Target, the CRISPR type III-B/RAMP module-associated protein Cmr5 from Thermocrinis: MRSKVQKLAQLAYECVKEVKGKEFASKYLAYARKLPSMITYNGLLTTVAFAKTKAKKEDAWRKLLEHLEKFLRKEGIKQDNKDLIEFLSEREVQEYRFITKRVLDFSQWLKRVAEGEIEDEGKAD

Starting design, an 89-residue minibinder: NKTLRRIEKILLEMTDIFANTDDDDESIKLLNEQTGELRKIVPDEEISKYALIFFGFDGGDYSDEFDPDKMRKNIKRVIKLLEKVVKAQ

Predicted starting complex, target first:
Amino acid sequence: MRSKVQKLAQLAYECVKEVKGKEFASKYLAYARKLPSMITYNGLLTTVAFAKTKAKKEDAWRKLLEHLEKFLRKEGIKQDNKDLIEFLSEREVQEYRFITKRVLDFSQWLKRVAEGEIEDEGKAD
Amino acid sequence: NKTLRRIEKILLEMTDIFANTDDDDESIKLLNEQTGELRKIVPDEEISKYALIFFGFDGGDYSDEFDPDKMRKNIKRVIKLLEKVVKAQ
Repeated sequence: MRSKVQKLAQLAYECVKEVKGKEFASKYLAYARKLPSMITYNGLLTTVAFAKTKAKKEDAWRKLLEHLEKFLRKEGIKQDNKDLIEFLSEREVQEYRFITKRVLDFSQWLKRVAEGEIEDEGKAD
Repeated sequence: NKTLRRIEKILLEMTDIFANTDDDDESIKLLNEQTGELRKIVPDEEISKYALIFFGFDGGDYSDEFDPDKMRKNIKRVIKLLEKVVKAQ
């Protein structure tokens, strides 16, 4: 349990370091803050599909998708070169639910690390 | 069927939220609320099928970008998918 938590946090730090200092970093932080609730209420595939439709024009969404895929590869869950949407749509229900829970756990760490590493430039409401 | 019309209204509202493209906290909150209502009606095993059709990814082309007119047209296809699911319940 402790080593699993340390691995999630470590990967989240690696992901956030790639974004820190970039022009889109504040948007990445804003979206990372929302990612857990999006997965919880929309489900994983719906969340990924939404992000994918935005990714061509928004680097923050593109990097979030890249980081979700990086997590799935590091966990050994995804090993193929299929598009993430294709991969997820092909999972049996129980495997899809397991993957969703794992990604939700990672997204909570991604949010926490992004909040600690990326300066919030007044995106508060 | 009142259930199917409720689903259609939810999908139209979601499309309008997606068309408002600033992705701010309020828009994402509204999206989560609409999808949450949909999940009360649509079984978990159908979530992925509806999403693929609604966003236009069911043809194997995963490179598409956002197009709200395409999403609105896809609502009829989603309703056809869900008609059998809703009536089987």

The site on Cmr5 is mostly helical. Met38, Ala49 and Phe50 offer nonpolar surface, Tyr41 and Asn42 offer hydrogen bonds, and Lys34, Lys52 and Lys54 add positive charge. The starting binder meets it with three helices and the loop after helix 3. Each design mutates the best binder so far, called the baseline, and is compared with it. All structures and binding effects described here are predicted by a model, and none is measured in a laboratory.

## Design 1: position 27

Mutating serine 27 to aspartate leaves predicted affinity about the same. Ser27, in helix 2, has no stable contact, whereas Asp27 rests against the target's Phe50 and forms a salt bridge with Lys54. However, the binder's Asp23 loses its own bridge to that lysine, so the changes may cancel. The starting design remains the baseline.

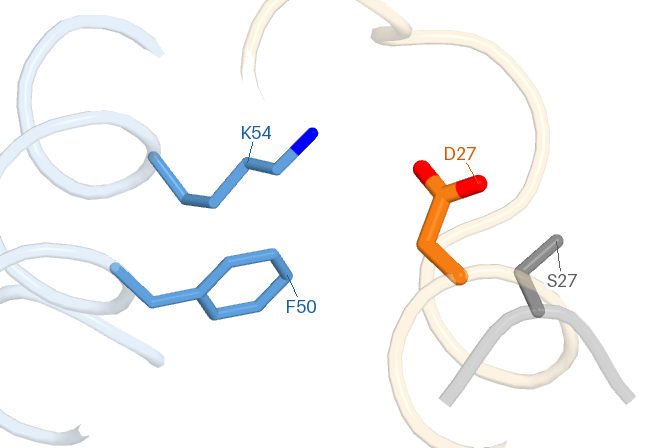
Serine 27 to aspartate, with the old side chain in gray, the new one in orange, and target residues Phe50 and Lys54 in blue. The close-ups each come from a single predicted structure, whose polar contacts are dashed; the text goes by what most predictions agree on, which may be fewer bonds.

## Design 2: positions 39, 44 and 52

With arginine 39 to leucine, aspartate 44 to threonine and leucine 52 to phenylalanine, predicted affinity falls. In the baseline, Arg39 in helix 2 hydrogen-bonds to the backbone of the target's Tyr41. In helix 3, Asp44 grazes target Arg97 and Leu52 lies against target Ser89. A leucine side chain cannot keep the hydrogen bond, which may contribute, but the model cannot place this variant reliably.

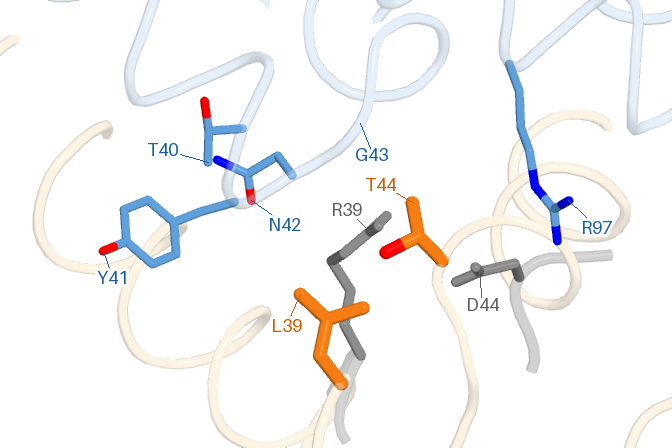
Arginine 39 to leucine and aspartate 44 to threonine, with target residues Tyr41, Asn42 and Arg97.

## Design 3: position 39

Arginine 39 to glutamate makes the design far less likely to bind, by the model. No dependable complex emerges. Glutamate reverses the charge and cannot donate a hydrogen bond to the backbone of target Tyr41, either of which could account for the loss.

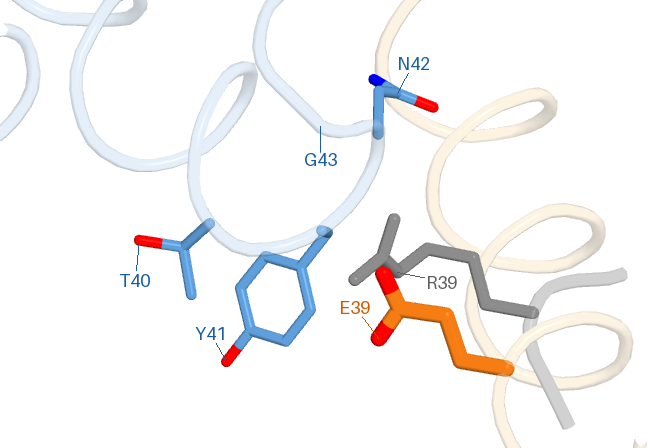
Arginine 39 to glutamate, beside target residues Thr40 through Gly43.

## Design 4: positions 31, 39 and 65

Leucine 31 to methionine, arginine 39 to glutamate and glutamate 65 to leucine together lower predicted affinity sharply. In the baseline, Leu31 in helix 2 touches target Phe50, and the loop residue Glu65 just reaches target Lys56. The new contacts are uncertain. Glu39 is already damaging alone, so little can be learned about the other two mutations.

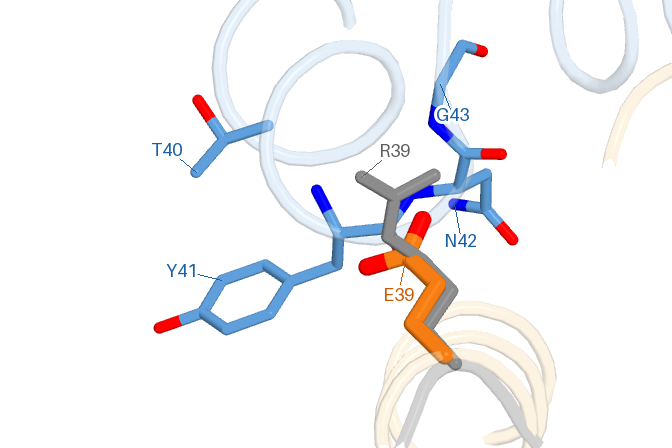
Arginine 39 to glutamate, overlaid on the baseline pose near target Tyr41 and Asn42.

## Design 5: positions 18, 32 and 52

This design combines phenylalanine 18 to alanine, asparagine 32 to phenylalanine and leucine 52 to valine, and the model finds it much less likely to bind. Its placement is unresolved. Alanine removes the helix 1 ring that meets target Phe50, while Phe32 in helix 2 cannot make asparagine's hydrogen bonds to target Ser37 and Asn42. Valine also shortens the side chain facing target Ser89. Any of these could matter.

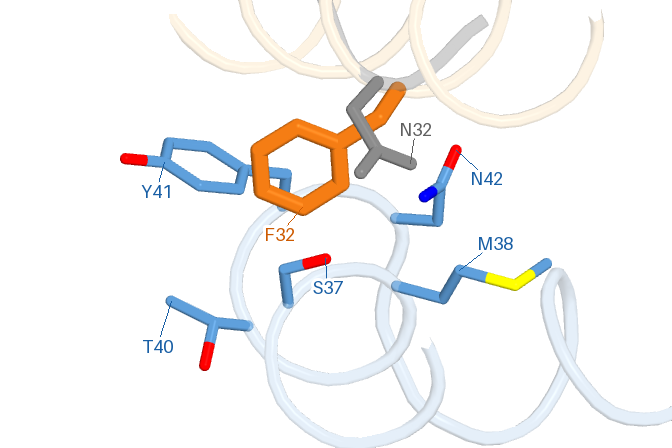
Asparagine 32 to phenylalanine, overlaid on the baseline pose among target Ser37, Met38, Tyr41 and Asn42.

## Design 6: positions 45, 62 and 65

After glutamate 45 to arginine, tyrosine 62 to glutamine and glutamate 65 to glutamine, predicted affinity falls steeply. The baseline's Tyr62 lies against target Asp83, Ile85 and Glu86 and makes a backbone hydrogen bond to Lys52. The two binder glutamates only brush the target. Losing the ring is therefore a plausible cause, though there is no trustworthy complex to inspect.

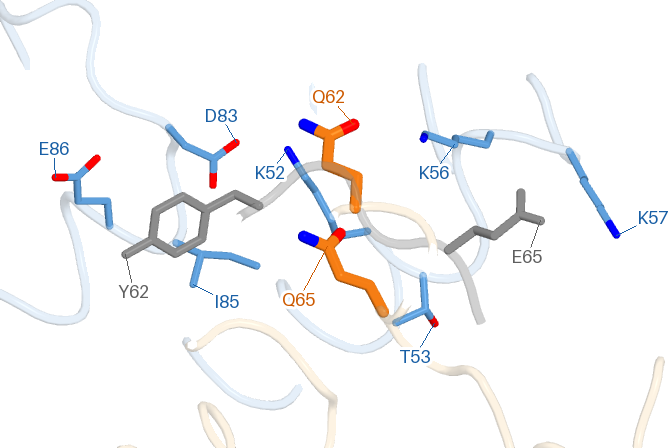
Tyrosine 62 and glutamate 65 to glutamine, overlaid on the baseline pose with target Lys52, Lys56, Asp83, Ile85 and Glu86.

## Design 7: positions 39, 51 and 52

Arginine 39 to serine, alanine 51 to histidine and leucine 52 to methionine leave the design far less likely to bind, by the model. No clear binding mode is found. Serine is probably too short to reach the backbone of target Tyr41, and histidine may crowd target Leu45 and Thr46, which Ala51 skims. The three effects cannot be separated.

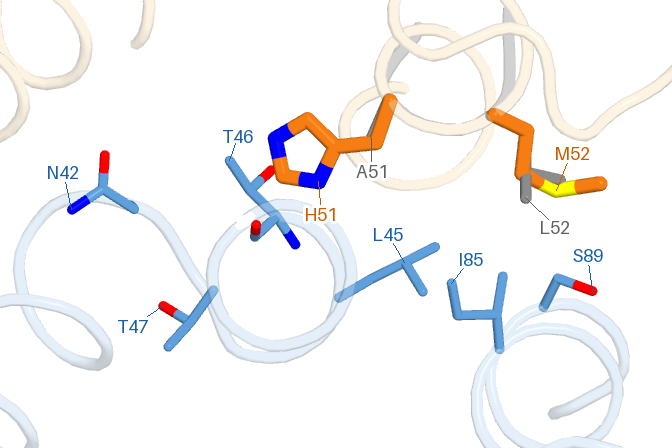
Leucine 52 to methionine and alanine 51 to histidine, overlaid on the baseline pose near target Leu45, Thr46 and Ser89.

## Design 8: positions 26, 27 and 69

With glutamate 26 to leucine, serine 27 to aspartate and aspartate 69 to glutamate, predicted affinity rises sharply. Asp27 again meets target Phe50 and takes over the Lys54 salt bridge from binder Asp23. Elsewhere, binder Phe18 gains contact with target Ala49, binder Thr21 reaches Lys54, and binder Asp24 hydrogen-bonds to target Tyr31.

Most of this also happens with Asp27 alone, which brings no gain. The improvement thus seems to need Leu26 in helix 2, Glu69 in helix 4, or both. Neither touches the target consistently, so the contacts do not explain it. All three mutations carry forward as the new baseline.

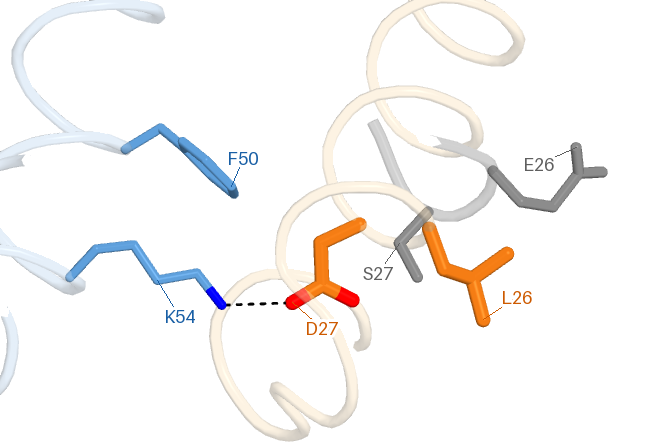
Serine 27 to aspartate and glutamate 26 to leucine, with target Phe50 and Lys54.

## Design 9: position 18

Changing phenylalanine 18 to methionine causes a large fall in predicted affinity. The baseline's ring sits against target Ala49, Phe50 and Thr53, and without it the model cannot settle on a complex. Methionine is also nonpolar, which suggests that the flat, rigid shape of phenylalanine matters here.

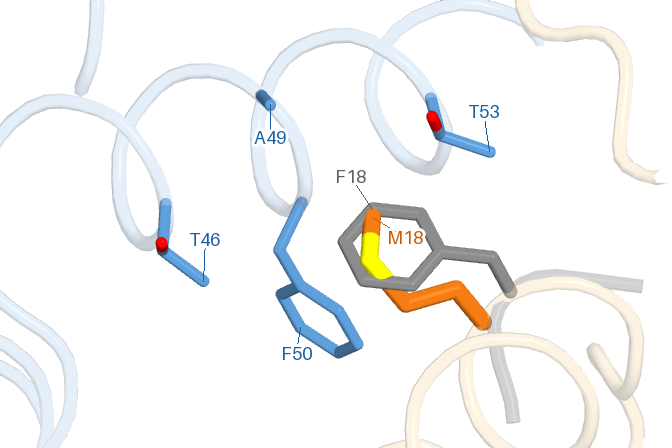
Phenylalanine 18 to methionine, facing target Ala49, Phe50 and Thr53.

## Design 10: position 42

Valine 42 to isoleucine makes binding much less likely, by the model. This binder loop residue has no persistent target contact, yet one extra carbon leaves the complex uncertain. The contacts offer no explanation, though an effect on the binder's own packing is possible.

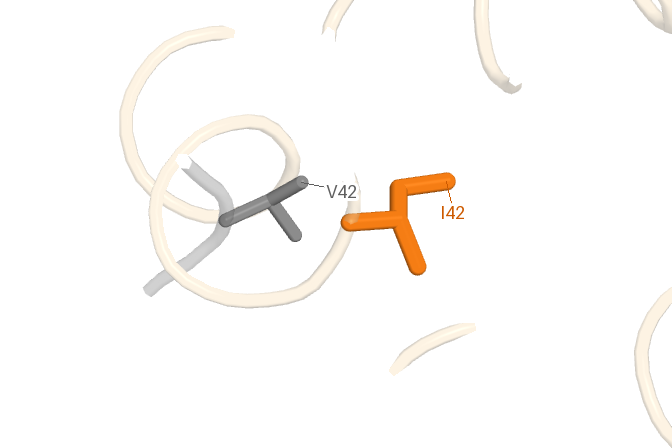
Valine 42 to isoleucine, with no target residue near enough to be drawn.

## Design 11: position 62

On mutating tyrosine 62 to aspartate, predicted affinity drops far below the baseline. Tyr62 now lies along target Ile85, Glu86 and Ser89, while the position of Asp62 is unresolved. Aspartate may be repelled by Glu86, but neutral glutamine also features in a large loss in design 6, so the missing ring could be the common factor.

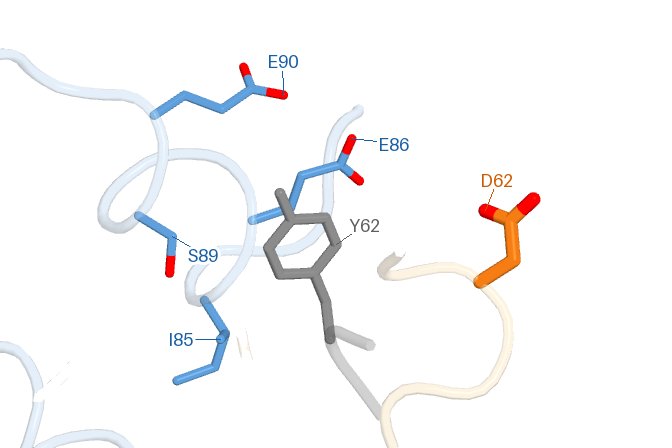
Tyrosine 62 to aspartate, overlaid on the baseline pose beside target Ile85, Glu86 and Ser89.

## Design 12: positions 18, 48 and 66

Phenylalanine 18 to tyrosine, serine 48 to leucine and phenylalanine 66 to tyrosine give a design that the model finds far less likely to bind. Both baseline rings touch target Ala49 and Thr53, and Ser48 in helix 3 touches target Tyr96. Burying new hydroxyls or fitting a bulkier leucine could be costly, but no reliable structure distinguishes these possibilities.

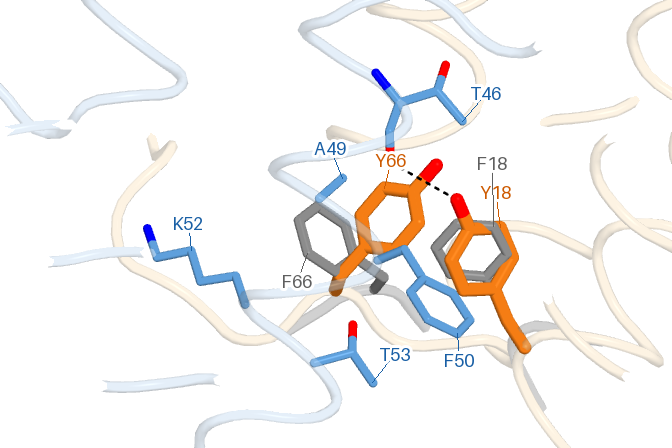
Phenylalanines 18 and 66 to tyrosine, around target Ala49, Phe50 and Thr53.

## Design 13: position 66

Phenylalanine 66 to tryptophan lowers predicted affinity greatly. Phe66 rests on target Ala49 and Thr53 from the binder's loop, and the variant has no well-defined placement. The double ring may be too large for this space, in keeping with the result of design 12, which includes tyrosine here.

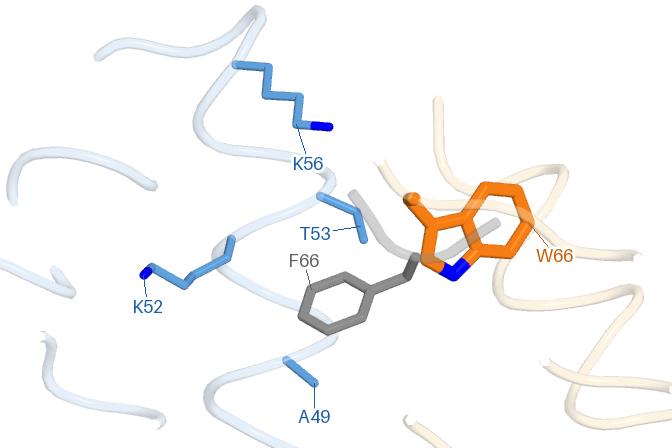
Phenylalanine 66 to tryptophan, overlaid on the baseline pose by target Ala49, Lys52, Thr53 and Lys56.

## Design 14: positions 25, 44 and 47

With aspartate 25 to proline, aspartate 44 to glutamine and isoleucine 47 to valine, predicted affinity falls heavily. Pro25 still touches target Lys34, but Gln44 gives up the salt bridge that the baseline's Asp44 makes with target Arg97, and Val47 loses a faint contact with target Asn42. The binder shifts, losing the contacts that its Phe18, Thr21 and Asp24 gain in design 8. Removing two acids near positive target residues may contribute, as may a proline in helix 2.

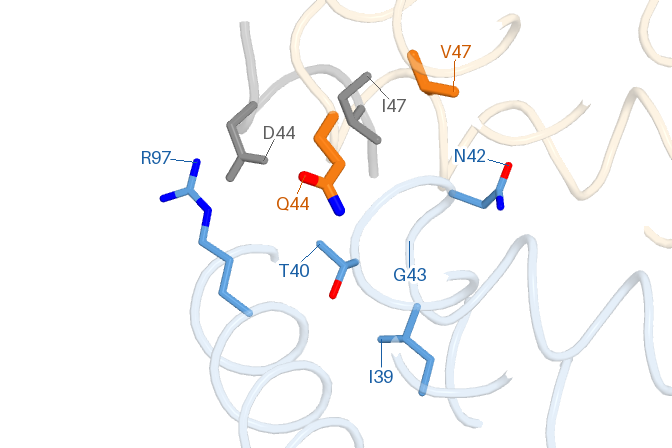
Aspartate 44 to glutamine and isoleucine 47 to valine, with target Ile39, Thr40, Asn42, Gly43 and Arg97.

## Design 15: positions 32, 50 and 62

Combining asparagine 32 to tyrosine, tyrosine 50 to phenylalanine and tyrosine 62 to aspartate makes binding far less likely, by the model. The baseline's Asn32 hydrogen-bonds to target Ser37 and Asn42, while its Tyr50 hardly reaches target Thr46. The variant's contacts cannot be read, and Asp62 alone is enough for a large loss, so the other mutations remain unjudged.

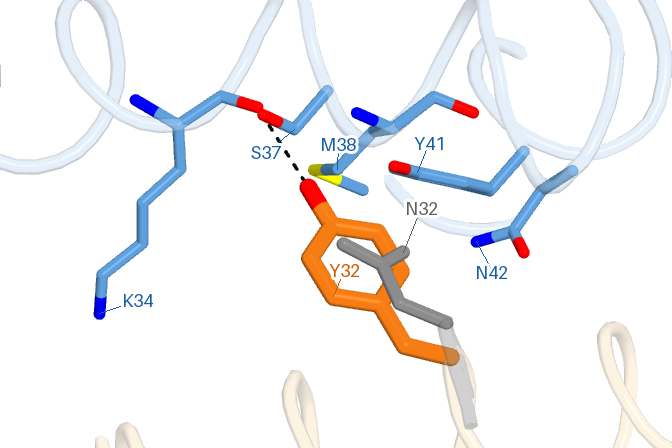
Asparagine 32 to tyrosine, among target Ser37, Met38, Tyr41 and Asn42.

## Design 16: position 31

Leucine 31 to phenylalanine raises predicted affinity greatly. Leu31 touches target Asn42 and Phe50, and Phe31 keeps both while extending to Met38, Thr46 and Thr47. The larger ring appears to fill space that leucine leaves open.

The binder also shifts. Its Phe18 trades target Ala49 for Lys54, its Asp24 gains a salt bridge with target Lys27, and its Ser48 meets target Leu45. This design becomes the baseline.

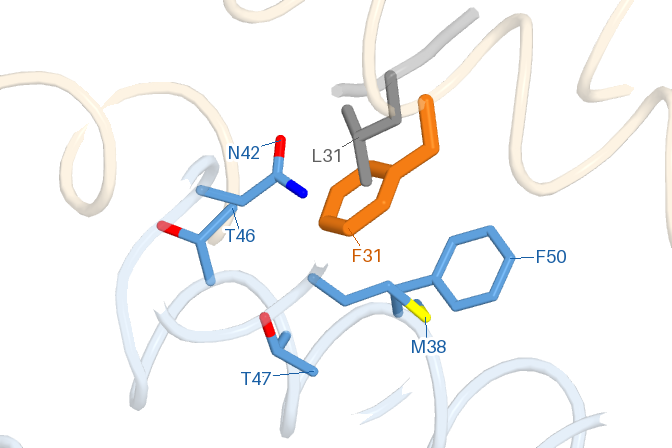
Leucine 31 to phenylalanine, with target Met38, Asn42, Thr46, Thr47 and Phe50.

## Design 17: position 31

Mutating phenylalanine 31 to tyrosine makes the design much less likely to bind, by the model. Only a hydroxyl is added, yet the complex is no longer predicted with confidence. The space by target Met38, Thr46 and Phe50 probably lacks either the room for it or a suitably placed hydrogen-bond partner.

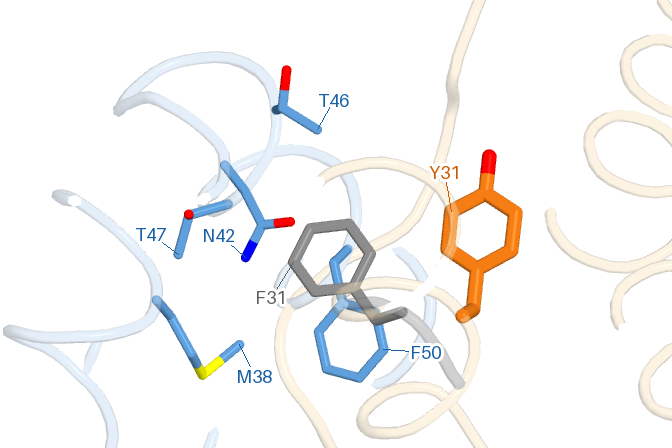
Phenylalanine 31 to tyrosine, overlaid on the baseline pose with target Met38, Asn42, Thr46, Thr47 and Phe50.

## Design 18: positions 39, 55 and 66

After arginine 39 to lysine, phenylalanine 55 to glycine and phenylalanine 66 to tyrosine, predicted affinity falls steeply. The binding mode is uncertain. Glycine removes the ring covering target Ala49, Phe50 and Thr53 and may loosen helix 3. Lysine keeps the charge but may not reproduce arginine's contact with target Tyr41, and Tyr66 alters the ring next to Thr53. No single cause is isolated.

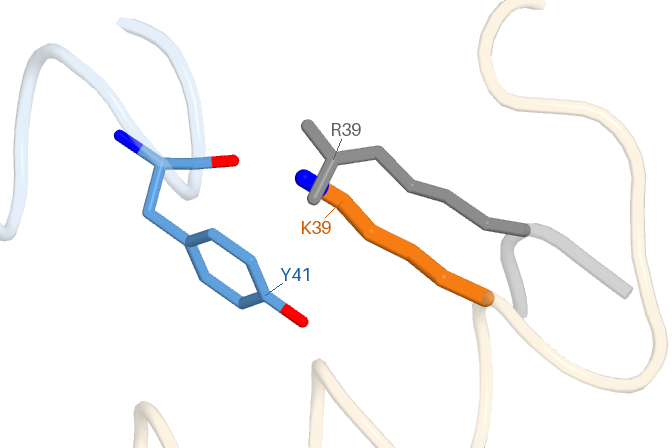
Arginine 39 to lysine, overlaid on the baseline pose next to target Tyr41.

## Design 19: positions 28, 51 and 55

Isoleucine 28 to valine, alanine 51 to valine and phenylalanine 55 to tryptophan leave binding far less likely, by the model. In the baseline, Ile28 contacts target Lys34, Met38 and Phe50, Ala51 sits against target Thr46, and Phe55 also adjoins Phe50. Trimming one side chain and enlarging two may spoil a close fit, although the variant cannot be positioned reliably.

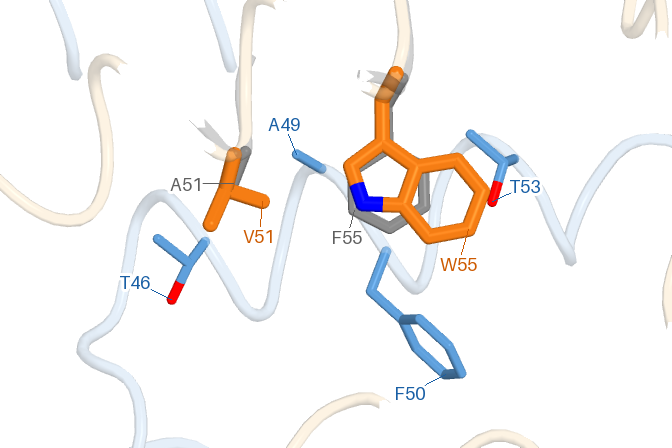
Phenylalanine 55 to tryptophan and alanine 51 to valine, facing target Thr46, Ala49, Phe50 and Thr53.

## The resulting binder

Design 16 is the best overall, with a confidently modelled interface and predicted affinity far above the start. It carries glutamate 26 to leucine, serine 27 to aspartate, leucine 31 to phenylalanine and aspartate 69 to glutamate.

Final sequence: NKTLRRIEKILLEMTDIFANTDDDDLDIKLFNEQTGELRKIVPDEEISKYALIFFGFDGGDYSDEFDPEKMRKNIKRVIKLLEKVVKAQ

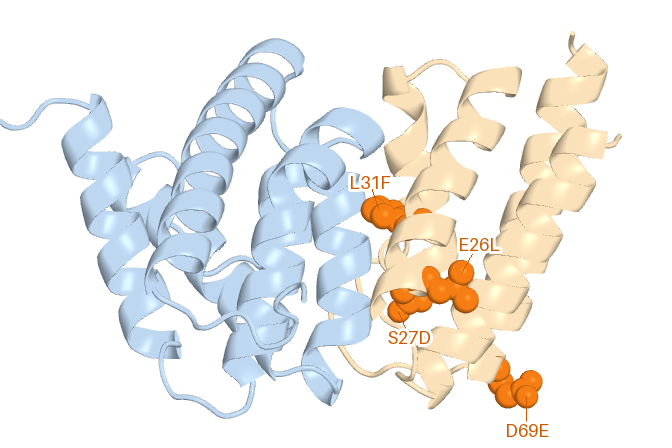
The whole final complex, with Cmr5 in pale blue, the binder in pale orange, and side chains that differ from the start as orange spheres.

## What Cmr5 wants from a binder

The predictions favor phenylalanines at binder positions 18, 31, 55 and 66, covering the target surface around Phe50 and Thr53. Shape appears to matter: phenylalanine outperforms leucine and tyrosine at 31, methionine at 18 and tryptophan at 66. The case for Phe55, Ile28 and a small Ala51 is weaker, since they change only alongside other residues.

Around this core, the model favors binder Arg39 as a hydrogen-bond donor to the backbone of target Tyr41, and the ring of binder Tyr62 against target Ile85 and Glu86. An acidic replacement at either position sharply lowers predicted affinity. The best design also keeps polar Asn32 and Thr35 hydrogen-bonded to target Asn42. Its Asp24, Asp25, Asp27 and Glu65 pair with target lysines, although Asp27 alone brings no predicted gain.

The predictions argue against removing the interface rings, or enlarging the phenylalanines with a hydroxyl or a second ring. They also favor keeping binder Val42 and the combination of Leu26, Asp27 and Glu69, since even positions without a lasting target contact can have a large effect on computed binding.